Minibinder edits against a Kibdelosporangium hemolysin-type calcium-binding repeat-containing protein

Target sequence (possibly one domain of the protein): MPAPLTQLLAVVVASSGLFPVTAEPSNPLECTILGTPGADYLRGTPGDDVICGLEGNDVQLGRDGNDVLIGGPGRDILVGGPGNDELFGDDGNDVLLDTEGIGFENGGDGTDHCIGIGGTAFVRCERVITLPYQEWERAAG

Starting binder: QYITKKQFKLIMEPILENVKDSEKYDQFKEAYNEIMRKLGKFKGGKISSRELREIIYDMMANVFLQ

Predicted structure:
């Protein structure tokens, strides 16, 4: 009981200037959307998000904005959406998909499939599918 | 950005493998098969990147939220 209340404390830290570095390890990545240790379905906002799945086999949808998607351990599916997104699969066999912007995809450990467009940076992706930047958007306009 | 039927299959296969243990896998697989059939008969076998995203969003929502 008292130990959780000493974290009261994070409130106190805000007012006292104590422990900003160690205040809340439960969200150390400044996640704007935080999952659970179980399988989650997480949707971002139209703005810039940091989505953290934690453990479990998660599905993360960034939507519009320049998002950071972090799968965590497990078999994850990360879909960046429109914008320049950064996708991190971390541990497990992940699927990283960002076909609507030039971004960054890091599969991490395990066997990962990474799908993006030309110009996207791919790191630790065991299978990469690079789709050409389509001129149809320019020509169709 | 256009995705051919072949590219759509290549993108979706790892997703299908990733969700094969879901209790709703059969629903996901059936949705995938229906889209593949439509691509084979209509649209010249192409979809846009926006359509791909909306397909994936819809399939994931239907599988996980129903």
């Amino acid at each position: 009981m008292p130990a959780p209340l000493t974290q009261l404390l994070a409130v106190v830290v805000a007012s006292s200037g104590l422990f900003p570095v160690t205040a809340e390890p439960s969200n150390p990545l400044e996640c704007t959307i935080l999952g659970t240790p179980g399988a989650d379905y997480l949707r971002g906002t139209p703005g810039d998000d940091v989505i953290c799945g934690l453990e479990g086999n998660d599905v993360q949808l960034g939507r519009d904005g320049n998002d950071v998607l972090i799968g965590g351990p497990g078999r994850d599916i990360l879909v960046g959406g429109p914008g320049n997104d950064e996708l991190f699969g971390d541990d497990g066999n992940d699927v990283l998909l960002d076909t609507e912007g030039i971004g960054f995809e890091n599969g991490g450990d395990g066997t990962d499939h990474c799908i993006g467009i030309g110009g996207t940076a791919f790191v630790r992706c065991e299978r990469v599918i690079t789709l050409p930047y389509q001129e149809w958007e320019r020509a169709a306009g | 950005q256009y995705i051919t039927k072949k590219q759509f299959k290549l993108i979706m296969e790892p997703i299908l493998e990733n969700v094969k243990d879901s209790e709703k896998y059969d629903q996901f697989k059936e949705a995938y098969n229906e889209i593949m059939r439509k691509l084979g008969k209509f649209k010249g076998g192409k979809i846009s990147s926006r359509e791909l995203r909306e397909i994936i969003y819809d399939m994931m929502a239907n599988v996980f939220l129903q």

All structures and changes in binding here are computed predictions, not measurements.

1. Gln1Glu/Asn18Lys/Arg53Ala edits the starting binder, the first reference. Gln1 hydrogen-bonds to the target backbone at Pro132, Asn18 does so at Asp76 and Asn93, and Arg53 forms a salt bridge with target Glu100. The mutant is predicted to diminish binding sharply and has no reliable pose. Lysine may fit poorly beside target Arg75, though its effect is not isolated.

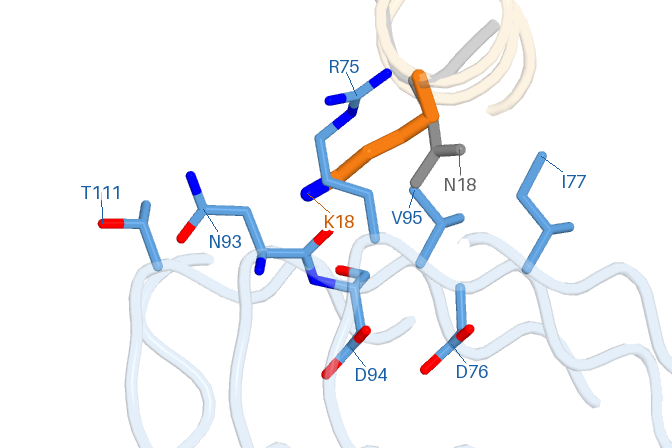
Asn18Lys laid onto the reference pose near target Arg75, Asp76 and Asn93, with the old side chain gray, the new one orange and target residues blue. Throughout, dashed lines are the polar contacts of just the one model drawn; the description keeps to bonds found in a majority of the models.

2. Pro14Glu/Asp21Gly/Leu52Pro/Leu65Pro changes residues that meet target His113, Arg75, Thr99 (faintly) and Tyr41, respectively. It is expected to hurt badly, and its placement is uncertain. Prolines may disrupt the binder's third helix, and glycine cannot keep the Arg75 salt bridge.

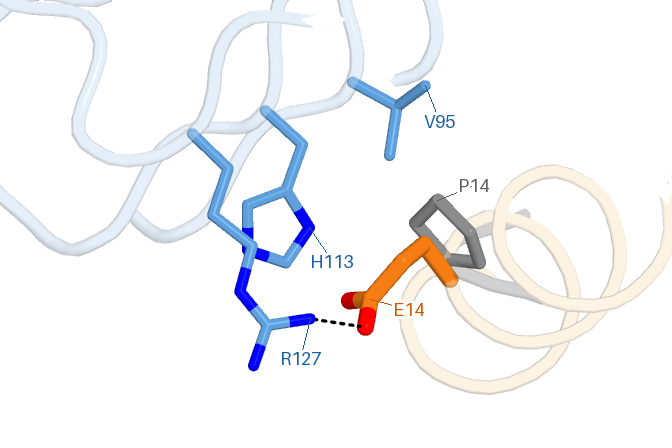
Pro14Glu near target Val95 and His113.

3. In Tyr2Arg/Pro14Glu/Ile15Leu/Tyr57Phe, Tyr2 has no lasting partner, Pro14 rests on target His113, and Ile15 on Val95. Tyr57 lies against target Leu61, Arg63 and Val79, hydrogen-bonding to the Arg63 backbone. The set is predicted to be very damaging, again without a trustworthy pose. Pro14Glu, shared with mutant 2, is a suspect but is never tested alone.

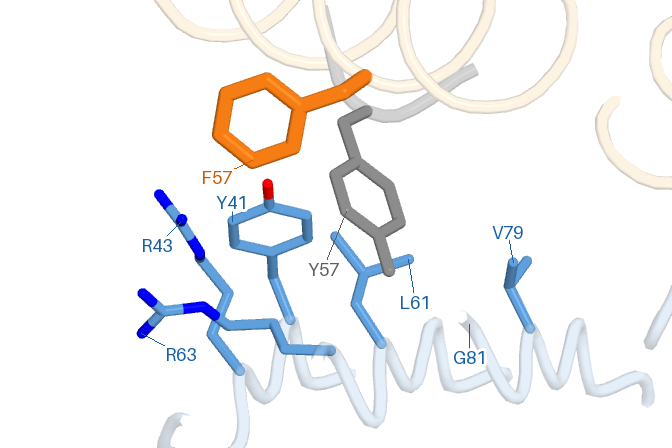
Tyr57Phe laid onto the reference pose near target Leu61, Arg63 and Val79.

4. Arg53Ala alone removes the side chain that leans on target Pro82 and pairs with Glu100. This is predicted to boost binding, and the mutant becomes the reference. Alanine only grazes the target, but the binder shifts, bringing Leu52 against target Thr99 and Tyr57 against Arg43, while Ile3 leaves target Leu131. The smaller residue may let this version settle differently. The edit alone evidently does not explain mutant 1.

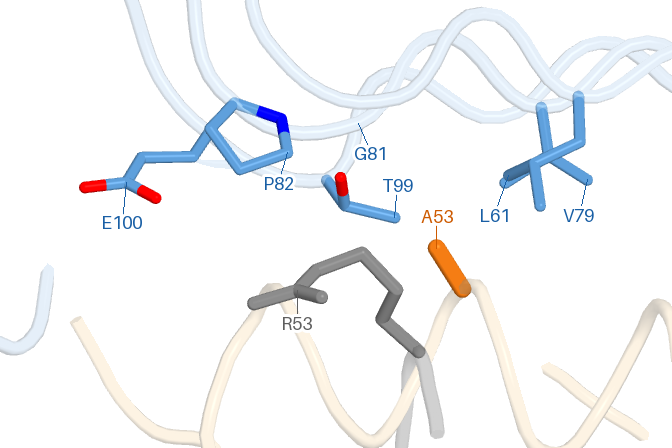
Arg53Ala near target Pro82, Thr99 and Glu100.

5. Next is Gln7Ile/Asn18Asp/Ile47Leu/Glu54Tyr. Gln7 touches target Leu131, and Asn18 sits against Ile77 and Val95 while hydrogen-bonding to the Asn93 backbone. Ile47 and Glu54 make little or no contact. A large loss of binding is predicted, with no dependable pose. Like lysine earlier, aspartate puts a charge in place of Asn18's neutral amide, which may be the problem.

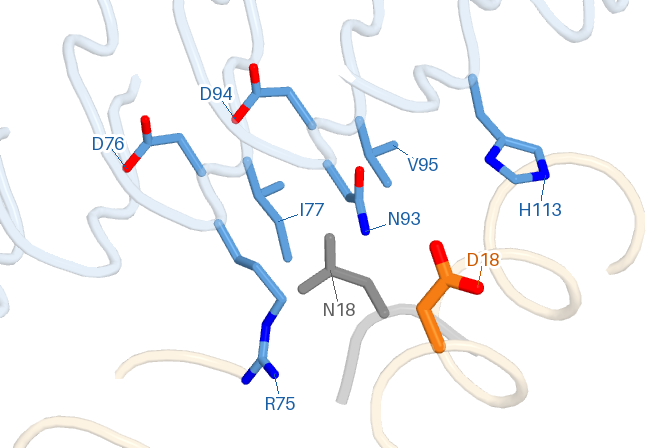
Asn18Asp laid onto the reference pose near target Ile77, Asn93 and Val95.

6. Gln1Glu/Gln7Glu/Leu10Lys/Lys29Glu alters Gln1, now against target Glu100, Gln7 on Leu131, Leu10 at the fringe of Ile129, and the noncontacting Lys29. The combination is expected to hurt. The binder shifts, Glu1 meets target Pro132, Glu7 finds no steady partner, and Lys10 stays marginal. Binder Ile11 loses target Leu97 and Leu131, so poorer hydrophobic packing may contribute.

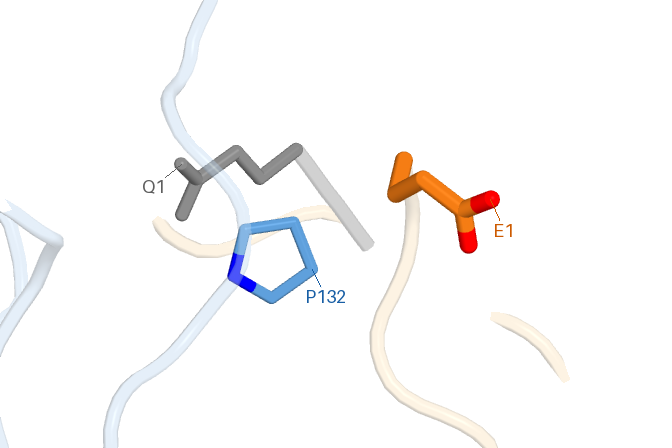
Gln1Glu near target Pro132, with the old binder laid onto the new pose.

7. Leu65Glu replaces a leucine lying against target Tyr41. The edit is predicted to diminish binding. Glu65 still touches the ring but gains no polar partner, and binder Ile11 loses target Ile115. An unpaired charge is probably a poor exchange for a hydrophobic contact.

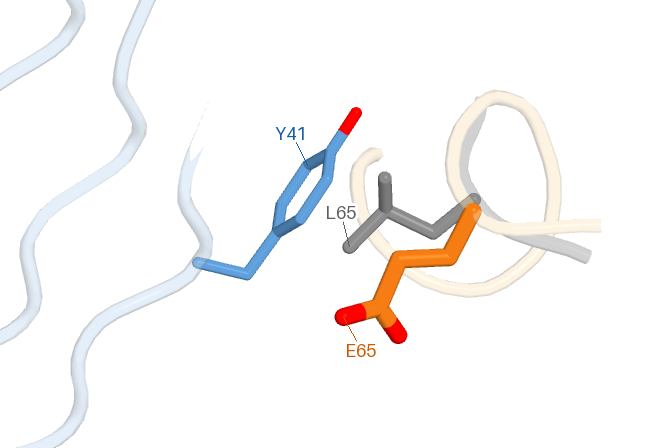
Leu65Glu beside target Tyr41.

8. Ser49Lys/Ala53Arg/Phe64Tyr/Leu65Glu edits the third helix. Ser49 touches target Thr99 and hydrogen-bonds to Glu100, Ala53 makes only glancing contacts, and Phe64 and Leu65 both meet target Tyr41. This mutant is predicted to boost binding greatly and takes over as the reference. In a shifted pose, Lys49 lies along target Glu100 and Tyr133, Arg53 regains its Glu100 salt bridge, and Tyr64 covers Tyr41 and Val59. Glu65 now hydrogen-bonds to target Tyr41 and pairs with Arg43. Having these partners may be what separates it from Glu65 in mutant 7, though no single edit can take the credit.

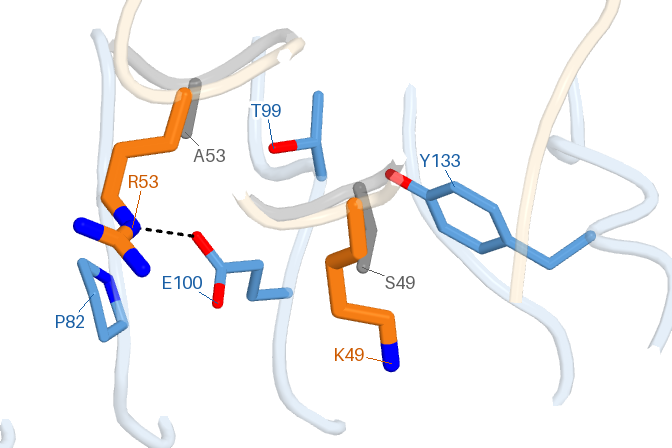
Ser49Lys and Ala53Arg near target Pro82, Glu100 and Tyr133, with the old binder laid onto the new pose.

9. Leu10Lys/Lys49Ser/Glu65Leu changes the residue brushing target Ile129, the lysine on Glu100 and Tyr133, and the glutamate held by Tyr41 and Arg43. It is predicted to be severely damaging. Lys10 remains peripheral, Ser49 touches target Trp136 instead, and Leu65 keeps only a nonpolar contact with Tyr41. The two reversions suggest that Lys49, Glu65 or both matter in this pose.

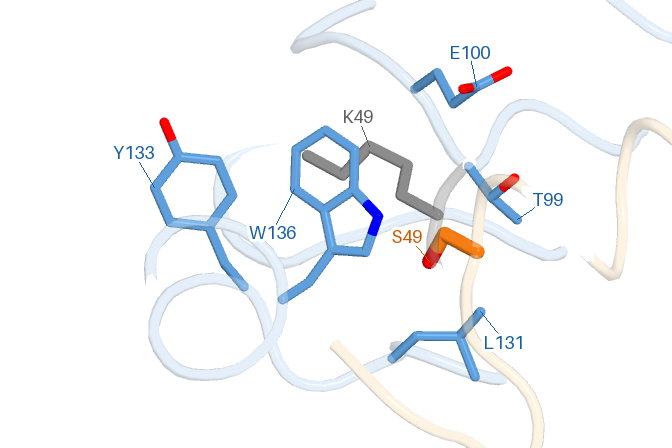
Lys49Ser near target Glu100, Tyr133 and Trp136.

10. In Ile15Thr/Leu52His/Arg53Gln, Ile15 skims target Ile77, Val95 and Leu97, Leu52 rests on Thr99, and Arg53 pairs with Glu100. The mutant is expected to hurt. Thr15 meets target Ile77, His52 hydrogen-bonds to Thr99 and Tyr133, and Gln53 to Thr99. These new bonds apparently do not make up for the lost salt bridge and other contacts.

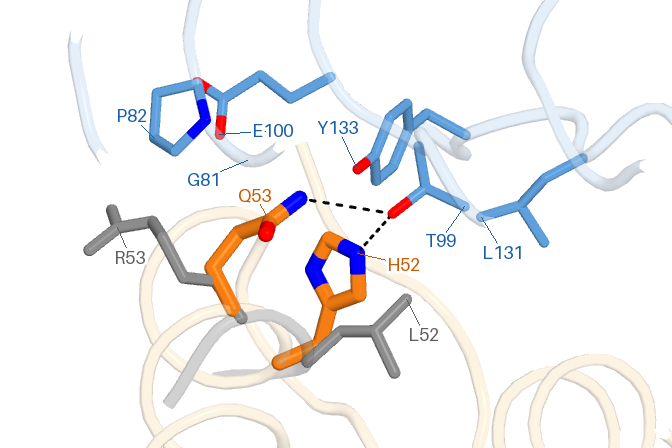
Arg53Gln and Leu52His near target Thr99, Glu100 and Tyr133.

11. Leu10Thr/Leu52Val/Tyr57Met replaces the leucines near target Ile129 and Thr99, and the tyrosine bonded to the Arg63 backbone. Binding is predicted to diminish. Thr10 closes on target Ile129, but Val52 scarcely reaches Thr99, and Met57 trades Arg63 for Val79. Binder Ile11 also loses target Leu97, so the cost may be spread over several sites.

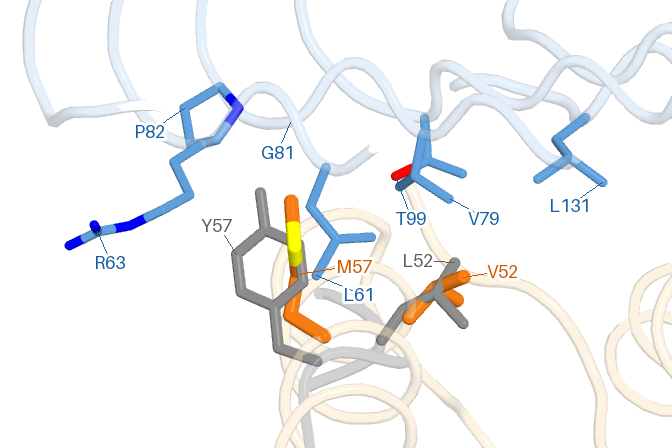
Tyr57Met and Leu52Val near target Arg63, Val79 and Thr99.

12. Gln7Leu/Leu10Gln/Ile56His/Glu65Asp involves Gln7 on target Pro132, Leu10 near Ile129, Ile56 on Val79 and Leu97, and Glu65 at Tyr41 and Arg43. The edits are expected to hurt greatly. Leu7 moves to target Leu131, and Gln10 stays marginal. The shorter Asp65 keeps the Arg43 salt bridge but loses Tyr41, while His56 retains only Leu97. A polar ring probably suits that hydrophobic patch poorly.

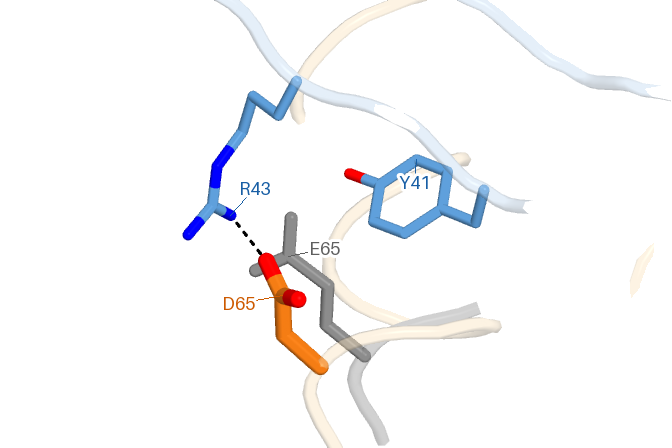
Glu65Asp near target Tyr41 and Arg43.

13. Leu10Lys/Val19Leu/Tyr57Glu changes residues with light contacts to target Ile129 and Ile77, plus the tyrosine at Arg63. It is predicted to be advantageous and becomes the reference. Lys10 forms a salt bridge with target Glu135, a partner it lacks in mutants 6 and 9. The longer Leu19 reaches target Ile77, and Glu57 lies against Leu61. Binder Ile15 also gains target Val95, and Lys49 gains Leu131 and a backbone hydrogen bond to Thr99. Charge pairing and fuller packing could both contribute.

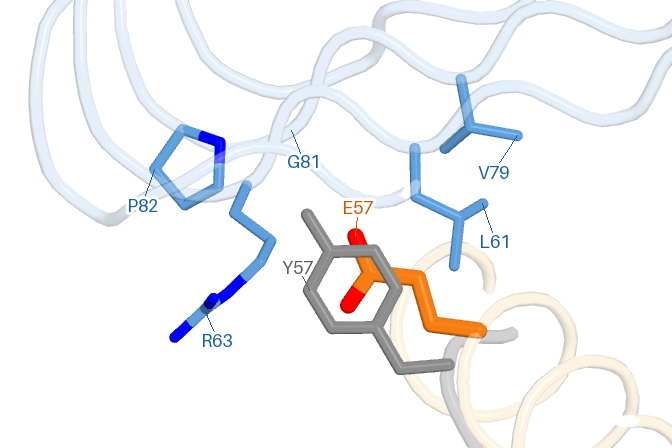
Tyr57Glu near target Leu61, Arg63 and Val79.

14. Lys10Glu/Arg53Ser/Tyr64Phe edits the partners of target Glu135 and Glu100, and the ring on Tyr41 and Val59. The mutant is predicted to be damaging. Glu10 has no stable contact, Ser53 touches target Glu100 without pairing, and Phe64 keeps the tyrosine's contacts. The missing salt bridges are the likelier cause.

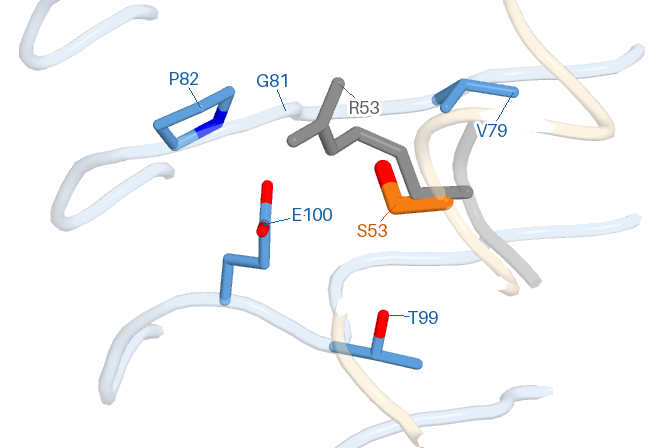
Arg53Ser near target Pro82 and Glu100.

15. In Lys49Ser/Arg53Asn/Tyr64Phe, Lys49 stretches over target Ile117 and Leu131, Arg53 spans Gly81, Pro82 and Glu100, and Tyr64 covers Tyr41 and Val59. This set is expected to hurt. Ser49 keeps the backbone bond to target Thr99 but loses the hydrophobic contacts, Asn53 only brushes the surface, and Phe64 sits as before. Binder Lys10 also parts from target Glu135. The shorter side chains seem to lack the reach this pose needs.

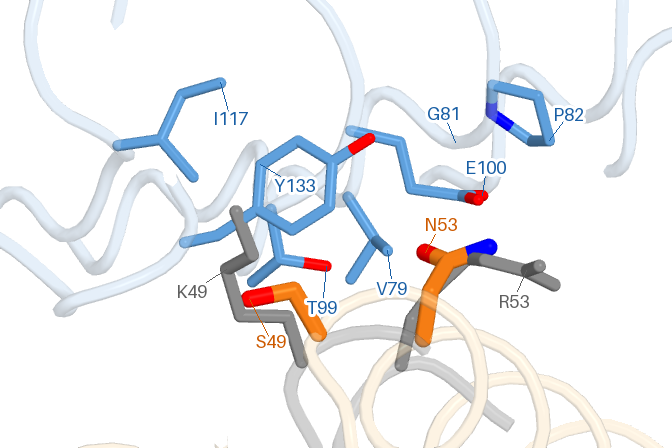
Arg53Asn and Lys49Ser near target Thr99, Glu100 and Ile117.

16. Ile56Thr changes a residue now only lightly touching target Val79 and Leu97. It is predicted to diminish binding drastically. Thr56 contacts target Leu97, so local contacts do not explain the size of the drop. Elsewhere, binder Lys10 loses target Glu135, Lys49 its bond to Thr99, and Ile3 its contact with Leu131. As with histidine in mutant 12, polarity may be unwelcome here, perhaps unsettling the binder's own packing.

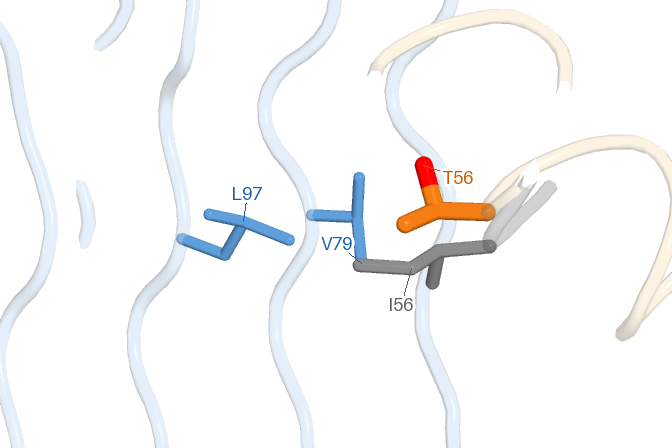
Ile56Thr beside target Val79 and Leu97.

17. Lys20His/Glu57Val/Met60Phe alters Lys20 at the edge of target Arg75, Glu57 on Leu61, and Met60 across Val59, Leu61 and Ile77. The mutant is expected to hurt. His20 stays peripheral, Val57 holds no steady contact, and Phe60 keeps methionine's partners. Binder Lys10 loses target Glu135 and Pro14 loses Val95, possibly because the bulkier ring changes the fit.

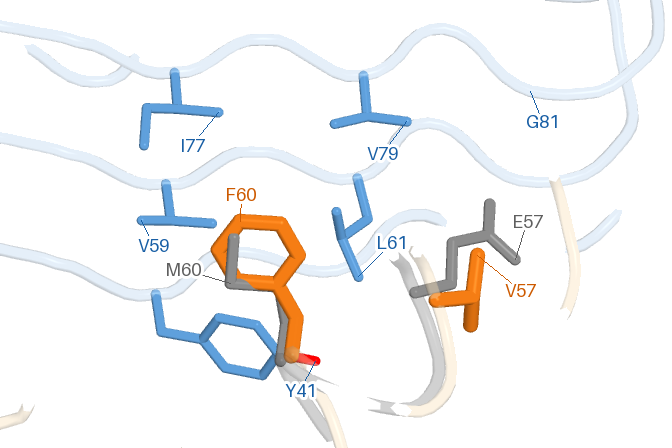
Met60Phe and Glu57Val near target Val59, Leu61 and Ile77.

Mutant 13 is the best design overall, with a confidently modelled interface and far stronger predicted binding than the start. Its net edits are Leu10Lys/Val19Leu/Ser49Lys/Tyr57Glu/Phe64Tyr/Leu65Glu.

Final binder: QYITKKQFKKIMEPILENLKDSEKYDQFKEAYNEIMRKLGKFKGGKISKRELREIIEDMMANVYEQ

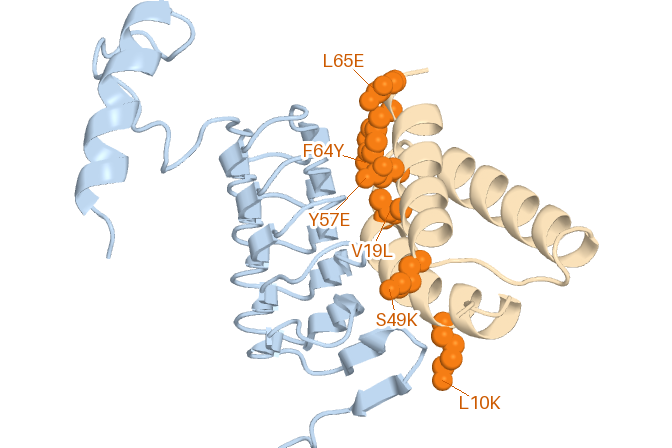
The final complex, with the target pale blue, the binder pale orange and side chains that differ from the start as orange spheres.

The predictions favor nonpolar side chains over the target's hydrophobic strands: binder Ile11 on Ile115, Pro14 and Ile15 on Val95, Leu19 on Ile77, and Met60 across Val59, Leu61 and Ile77. They also favor Ile56 despite its light contacts, an aromatic ring at binder position 64 against target Tyr41, and neutral Asn18 bonding to the target backbone.

Around this center, they favor charges that reach a partner: binder Lys10 with target Glu135, Asp21 with Arg75, Arg53 with Glu100, and Glu65 with Arg43 and Tyr41. The long Lys49 adds packing against target Ile117 and Leu131. These preferences depend on the pose, as Arg53Ala and Leu65Glu show, and most rest on combined edits. The predictions argue most directly against a polar residue at binder position 56 and an unpaired glutamate at 65. More tentatively, they disfavor charges at 14 or 18, prolines in the third helix, and shortening 49, 53 or 65 in the final pose.